The target is the Cys-tRNA(Pro)/Cys-tRNA(Cys) deacylase from Desemzia.

Target sequence: MAKKTKVQKTNAIRLLEKNNLSFAVHTFPWSEDHLGAKEAMEKLTVPKEHIFKTLVTTGDKTGIVIAVIPGEGELDLKALAKVSGNKHIELLPITELFAATGYVRGGCSPIGMKKEYPTYFSNTAEKMDSIIVSAGKRGMQVELSPLDLKLVTHGEFAEIESKKKSHG

Starting nanobody, numbered sequentially along the chain: QVQLQESGGGLVQAGGSLRLSCAASGSIFNRSVMGWYRQAPGKQRELLASITPLGGKAYADSVKDRFTISRDNAKNTVYLQINSLKPEDTAVYYCNSDIVTPGGERVEYWGQGTQVTVSS

The predicted pose of the binder on its target:
């Protein structure tokens, strides 16, 4: 028996369709009430290891720079500054996010922002068959190949994650 | 119209294995998240494993080491290999298809289920 629910298209989804790319849309329940968020994550049908977060930064020379890294990873600001041609990089204050990107916290996609910004993806993404990023709305994600994500964002893969300690 | 048909269930002794199959009819299989759920009498239906159209797999912690999901897009079929079976794995196992269509609708389809009974 089929259940049907309308899903509102976002700028990210519209751009992926315009470029005729292969992607899947995933939805999950969300709320600003933190009691619901933990239970929603426990019932996700997508692999957590494929989930990447979008961090919006600002550089002293080039302005806004987008970094996309694994959800459990940390951004190496110095590495991002180097690859983006900046001396200093800092996270964009959350109060400026909507004006800069057209997205809100918890729904910021690297795809379909109001303006095109230099975009860098962690090398970790390049090794995967698919990655999952926000679709541009809270509770919505898109899954696509990292090469297609690079294509639609005009981005680059780079070593921008903070290194974890190794045993050697 | 998508129809899902599970097969491969049955009676098996504890420690044994089964391979469940779900054949999908219809043209949207390659765009769907396919999943396996189970429901024991008096319990809620629980998600066991899922596989995305691009091959990403997720498992419930309770079955992560014993169950393996796979898909064969050429045959429109998703599989669940269930190993090291225990009596508490006794349940009806359901195939699920979840898609957001190009028309902007999220649609779920369910199979009728296949019984797995694990004897001690």
């Amino acid at each position: 028996m089929a259940k049907k629910t309308k899903v509102q298209k976002t700028n990210a989804i519209r751009l992926l369709e315009k470029n005729n790319l292969s992607f899947a849309v995933h939805t999950f329940p969300w709320s600003e009430d933190h009691l619901g968020a933990k239970e929603a994550m426990e019932k996700l049908t997508v692999p957590k290891e494929h989930i990447f977060k979008t961090l919006v930064t600002t550089g002293d020379k080039t302005g806004i720079v987008i970094a996309v890294i694994p959800g459990e990873g940390e951004l190496d600001l110095k590495a991002l500054a180097k690859v983006s041609g900046n001396k200093h990089i800092e996270l964009l204050p959350i109060t400026e996010l909507f004006a800069a990107t057209g997205y809100v916290r918890g729904g910021c996609s690297p795809i379909g922002m109001k303006k095109e910004y230099p975009t860098y993806f962690s090398n970790t993404a390049e090794k995967m068959d698919s990655i999952i990023v926000s679709a541009g709305k809270r509770g919505m994600q898109v899954e696509l190949s990292p090469l297609d994500l690079k294509l639609v964002t005009h981005g680059e893969f780079a070593e921008i994650e903070s290194k974890k300690k190794s045993h050697g | 119209q998508v129809q899902l048909q599970e097969s491969g269930g049955g009676l098996v002794q504890a420690g044994g294995s089964l391979r469940l199959s779900c054949a999908a009819s219809g043209s949207i299989f390659n765009r769907s998240v396919m999943g396996w759920y189970r429901q024991a009498p008096g319990k809620q239906r629980e998600l066991l494993a899922s596989i995305t159209p691009l091959g990403g797999k997720a498992y419930a912690d309770s079955v992560k080491d014993r169950f393996t999901i796979s898909r064969d897009n050429a045959k429109n079929t998703v599989y669940l290999q269930i190993n090291s079976l225990k009596p508490e794995d006794t349940a009806v196992y359901y195939c699920n298809s979840d898609i957001v269509t190009p028309g902007g609708e999220r649609v779920e389809y369910w199979g009728q289920g296949t019984q797995v009974t694990v004897s001690s």

Every structure and every effect on binding described here is a computed prediction, presumably reasonable but never measured.

## Ala58Asn

Replacing the nanobody's Ala58, in CDR2, with asparagine leaves predicted binding essentially unchanged. Alanine rests against the target's Val46. Asparagine keeps that contact, reaches Pro47 and forms a hydrogen bond to the backbone of Leu44. A polar group gives up its bonds to water when it binds, which may be why the new bond brings no net benefit. The starting design remains the baseline.

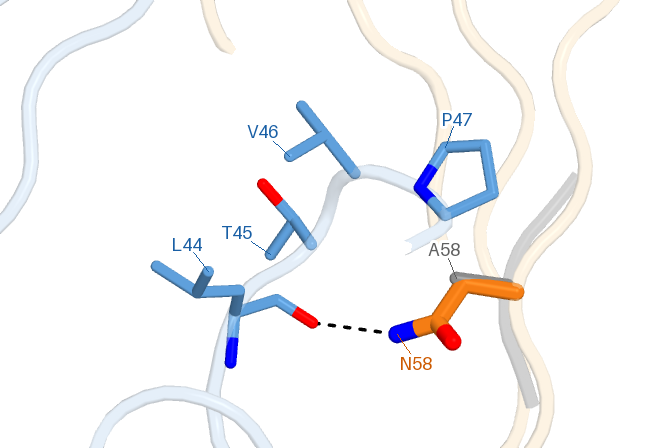
Ala58Asn beside target residues Leu44 to Pro47, with the old side chain in gray, the new one in orange and the target in blue. Dashes in these pictures mark polar contacts in a single prediction; the text follows the consensus of the predictions, so the two can differ.

## Gly56Leu

Gly56Leu, also in CDR2, gives a predicted loss. Glycine only grazes the target's Pro47, His50 and Glu143, whereas leucine lies against His50, Ile132 and Glu143. Elsewhere, the nanobody's framework Leu47 picks up target Leu44, but its Ser50 loses both its packing and its hydrogen bond with target Thr45. The added bulk seems to shift the loop at a neighbor's expense, and the baseline keeps glycine.

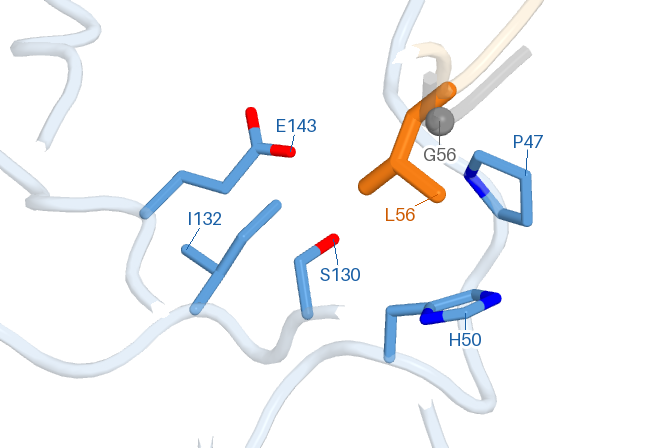
Gly56Leu with target Pro47, His50, Ile132 and Glu143.

## Val33Tyr

In CDR1, Val33Tyr brings a large predicted loss. Valine makes only glancing contact with the target's His26 and Thr45, and with tyrosine the complex can no longer be modelled reliably. A lightly touching residue need not have room to grow: the aromatic ring may crowd the target or the nanobody's own loops. Valine stays.

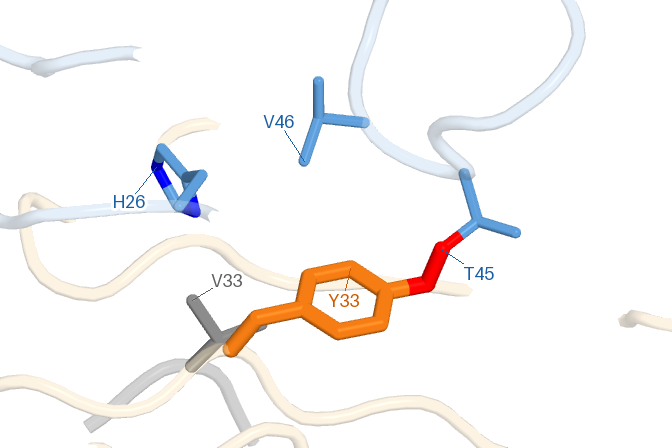
Val33Tyr near target His26, Thr45 and Val46.

## Thr52Asp

A large predicted loss follows from Thr52Asp in CDR2. Threonine sits against the target's His26, Val46 and Glu143, and hydrogen-bonds to that glutamate. The aspartate candidate has no dependable bound arrangement. It plausibly fails to reproduce threonine's compact, hydroxyl-bearing fit, and it would also put a negative charge beside another. The baseline is unchanged.

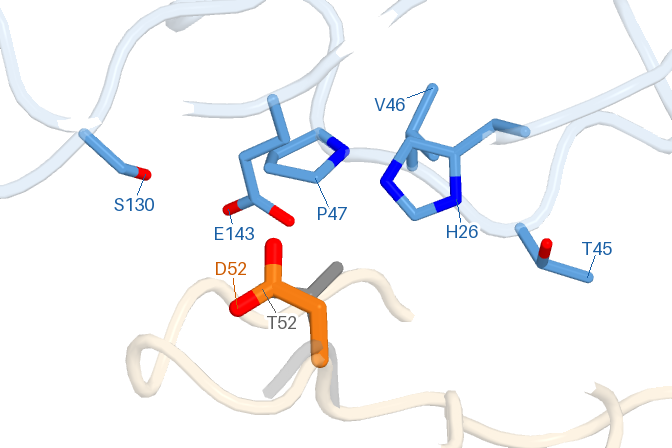
Thr52Asp laid onto the earlier design's pose, near target His26, Val46 and Glu143.

## Tyr109Asp

The candidate carrying Tyr109Asp in CDR3 shows a predicted loss. Both side chains touch Ala2, near the start of the target chain, but aspartate offers far less nonpolar surface. The nanobody's Pro102 also loses its backbone hydrogen bond to target Lys9, while its Leu47 gains contact with target Leu44. Poorer packing or a shift in CDR3 could be responsible. Tyrosine is retained.

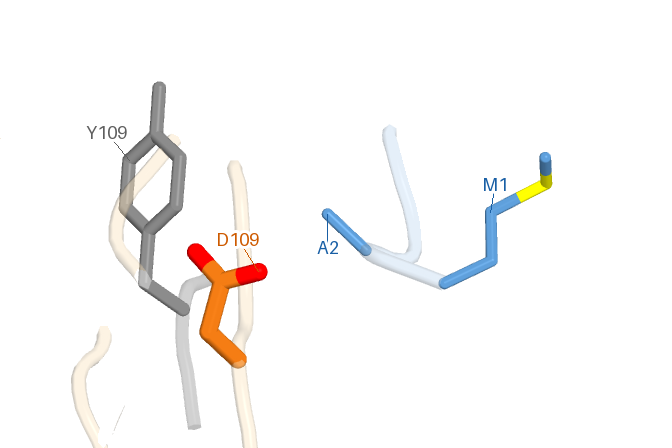
Tyr109Asp beside target Met1 and Ala2.

## Lys57Thr

Lys57Thr, in CDR2, comes out as a predicted loss. Lysine just brushes the target's Pro47, and threonine is similarly distant from Pro47 and Glu49. These contacts do not explain the result, though removing a positive charge near a glutamate could contribute. The baseline keeps lysine.

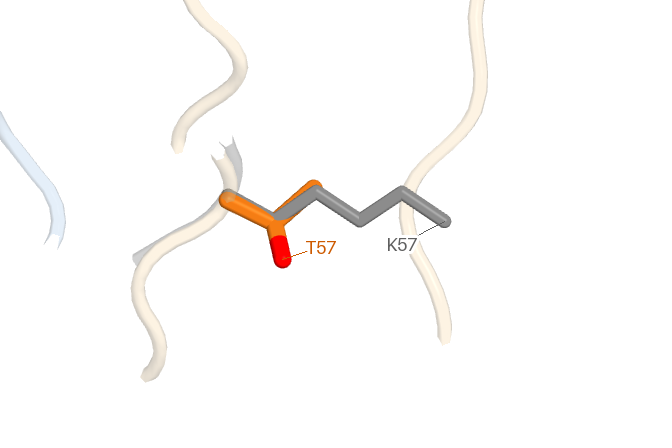
Lys57Thr, with no target residue close enough to be drawn.

## Arg106Leu

With Arg106Leu in CDR3, the predicted loss is large. Arginine hydrogen-bonds to the target's Thr27, and its backbone pairs with that of Thr5. The leucine candidate cannot be placed on the target with any certainty. Leucine could in principle make the same backbone bond, so something about arginine's long, charged side chain appears to matter. Arginine stays.

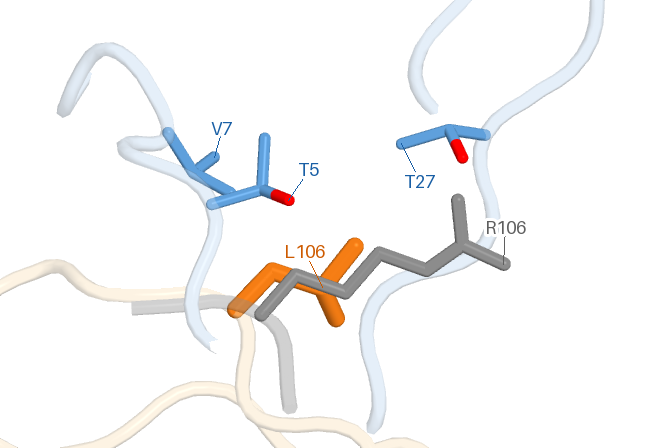
Arg106Leu with target Thr5, Val7 and Thr27.

## Gly56Met

Putting methionine in place of CDR2's Gly56 produces a predicted loss. Where glycine hardly meets the target, methionine spreads over Val46, Pro47, His50, Ile132 and Glu143, and the nanobody's Arg106 now leans on target Thr5. Yet the nanobody's Ser50 again lets go of target Thr45. Leucine and methionine share this side effect, suggesting that filling the space costs more than it returns. Glycine remains.

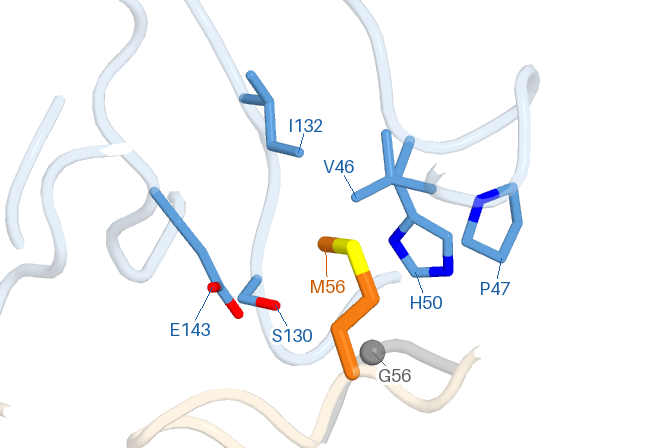
Gly56Met among target Val46, Pro47, His50, Ile132 and Glu143.

## Thr52Arg

Thr52Arg in CDR2 leads to a large predicted loss. Arginine might in principle turn threonine's hydrogen bond with target Glu143 into a salt bridge, but no trustworthy complex emerges. Since both a negative and a positive replacement fare badly, charge sign alone is not the explanation. The site probably needs a small, neutral hydrogen-bond donor, and the baseline keeps threonine.

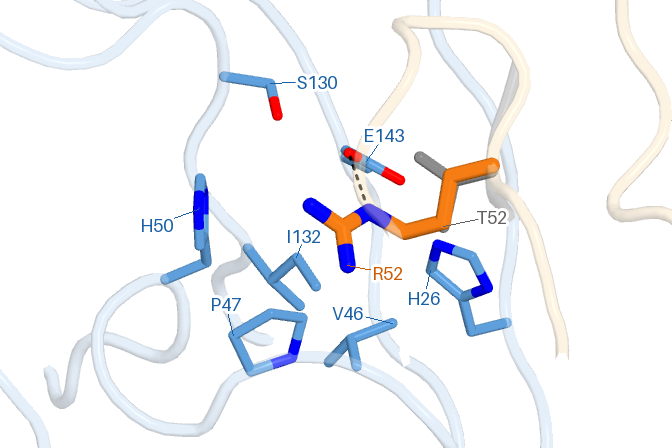
Thr52Arg with target His26, Val46, His50 and Glu143.

## Arg106Ser

Shortening CDR3's Arg106 to serine causes a large predicted loss. The model finds no convincing complex, so the fate of the bonds to target Thr5 and Thr27 cannot be read. Serine is polar and leucine is not, but neither has arginine's reach or charge. This candidate is set aside.

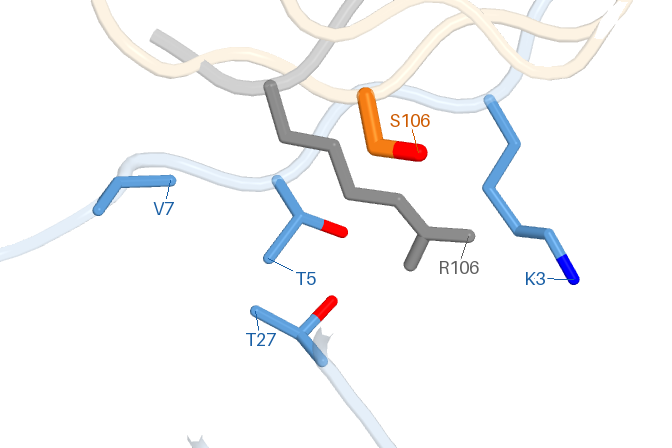
Arg106Ser near target Lys3, Thr5, Val7 and Thr27.

## Gly104Gln

Gly104Gln in CDR3 yields a predicted gain. Glycine offers only a backbone hydrogen bond to the target's Val7. Glutamine preserves it, adds hydrogen bonds to the backbone of Val7 and Gln8, and lies along Lys9. An amide on a flexible arm suits the exposed backbone of a target loop, and this apparently outweighs the loss of the bond from the nanobody's Pro102 to target Lys9. This candidate becomes the baseline.

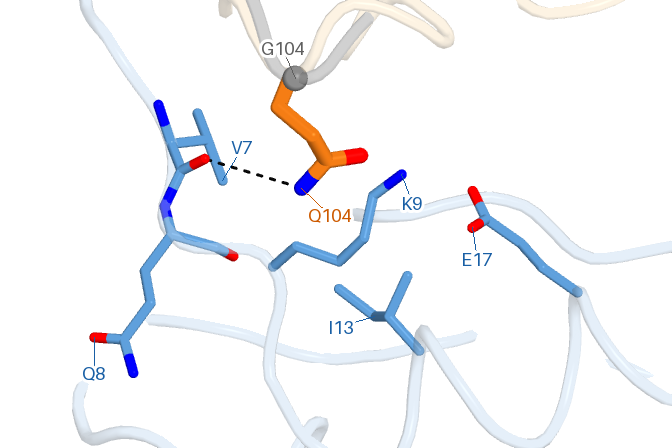
Gly104Gln beside target Val7, Gln8 and Lys9.

## Leu54Phe

On the Gln104 baseline, Leu54Phe in CDR2 gives a predicted gain. Leucine nestles against the target's Ser130, Glu143 and Leu144. Phenylalanine holds all of these and extends to Phe23. The broader ring likely covers more nonpolar surface, and unlike the replacements at nanobody position 56 it does so without costing contacts elsewhere. The new baseline carries both Phe54 and Gln104.

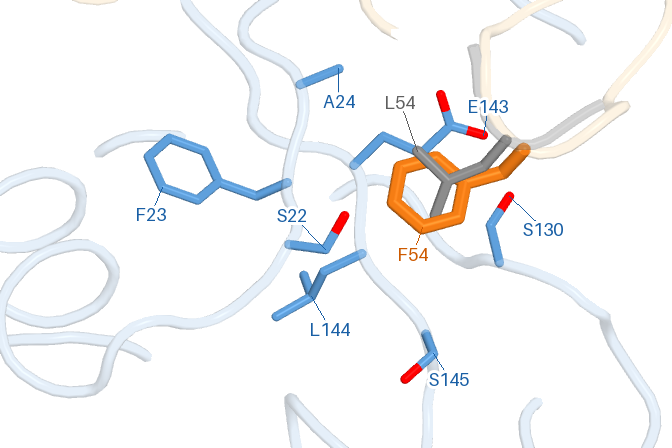
Leu54Phe with target Phe23, Ser130, Glu143 and Leu144.

## Arg106Tyr

Arg106Tyr in CDR3 results in a large predicted loss, leaving the binding mode unresolved. In the current baseline, arginine keeps its backbone bond to target Thr5 but no longer bonds to Thr27. That missing bond therefore cannot be the whole reason arginine matters, and the contacts leave its importance unexplained. Arginine is kept.

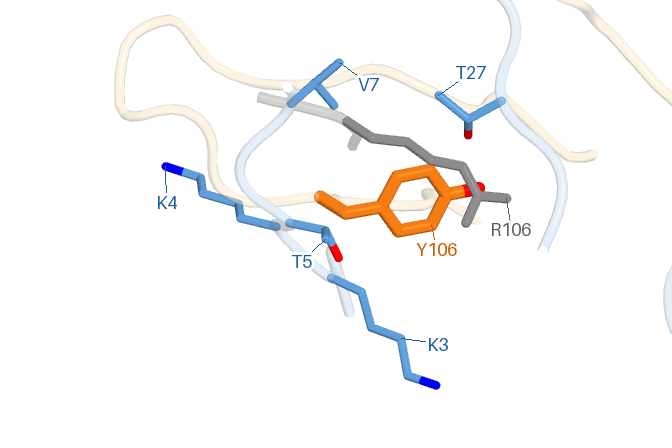
Arg106Tyr laid onto the earlier design's pose, near target Thr5, Val7 and Thr27.

## Gln104Trp

Exchanging CDR3's Gln104 for tryptophan makes no appreciable difference to predicted binding. The backbone pairing with target Val7 survives, while glutamine's additional hydrogen bonds give way to ring packing against Val7, Lys9, Ile13 and Val25. The nanobody's Glu108 also loses its backbone bond to target Lys3. The added nonpolar contact seems to roughly balance the lost bonds, and the baseline keeps glutamine.

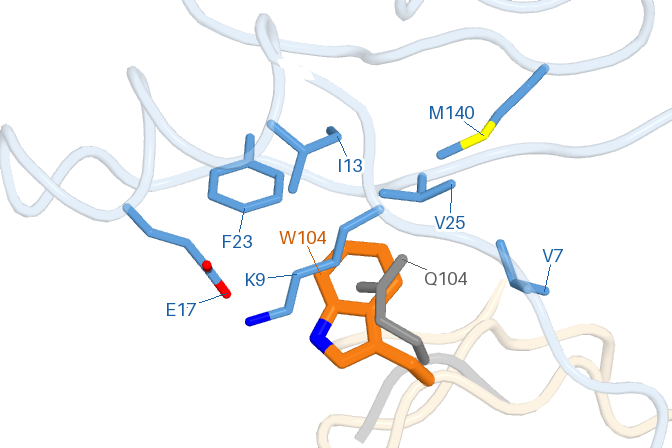
Gln104Trp with target Val7, Lys9, Ile13 and Val25.

## Val100Ile

Val100Ile, in CDR3, registers a predicted loss. Isoleucine touches the same target residues as valine, Val7 and Val25, and the nanobody's Glu105 even gains packing and a salt bridge with target Lys6. The contacts do not account for the loss, although the extra carbon may strain a snug fit. Valine stays.

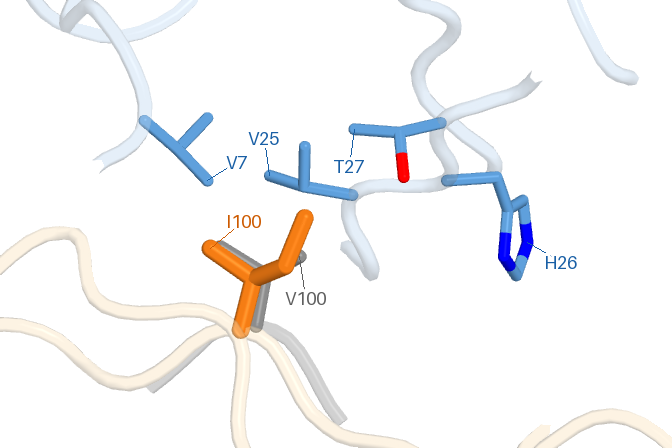
Val100Ile beside target Val7 and Val25.

## Arg106Met

For Arg106Met in CDR3, the outcome is a large predicted loss. Arginine's backbone pairs with target Thr5 in the baseline, but the methionine candidate settles into no credible complex. Methionine is long and flexible, so those qualities alone seem insufficient. Every replacement tried here removes the positively charged guanidinium group, making it a plausible but unproven common cause. The baseline stands.

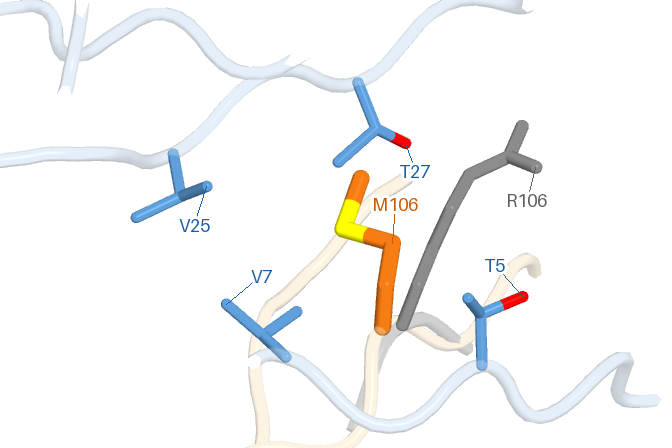
Arg106Met with target Thr5, Val7, Val25 and Thr27.

## What the predictions favor

The best design carries Leu54Phe and Gly104Gln, with a confidently modelled interface and a large predicted gain over the start.

Final sequence: QVQLQESGGGLVQAGGSLRLSCAASGSIFNRSVMGWYRQAPGKQRELLASITPFGGKAYADSVKDRFTISRDNAKNTVYLQINSLKPEDTAVYYCNSDIVTPGQERVEYWGQGTQVTVSS

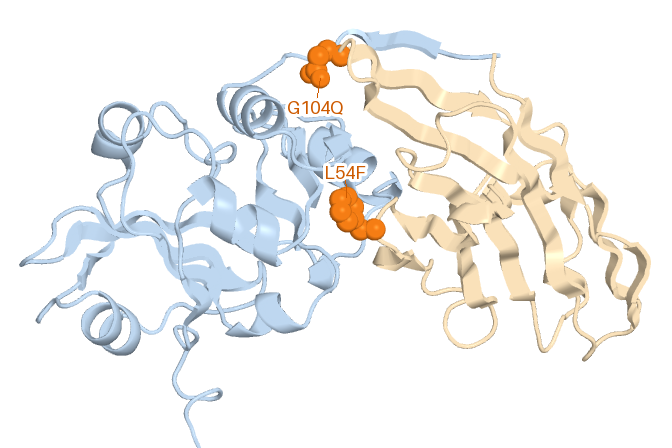
The final complex, with the target in pale blue, the nanobody in pale orange and the side chains at positions 54 and 104 as orange spheres.

The predictions favor a CDR3 that runs alongside the start of the target chain, with the backbones of Gln104, Arg106 and Glu108 bonding to target Val7, Thr5 and Lys3. Nanobody position 104 suits glutamine, with tryptophan about as good, while 106 tolerates none of the tested alternatives to arginine. Valine is preferred at 100, against target Val7 and Val25, and tyrosine at 109, against target Ala2.

In CDR2, they favor an aromatic ring at 54 reaching target Phe23, threonine at 52 bonding to target Glu143, and an undisturbed Ser50 holding target Thr45. They argue against bulk at nanobody positions 33 and 56, charge at 52, and trading Lys57 for threonine. Additional contacts alone do not ensure a predicted gain: the successful replacements extend what a residue already does while leaving most of the surrounding interface in place.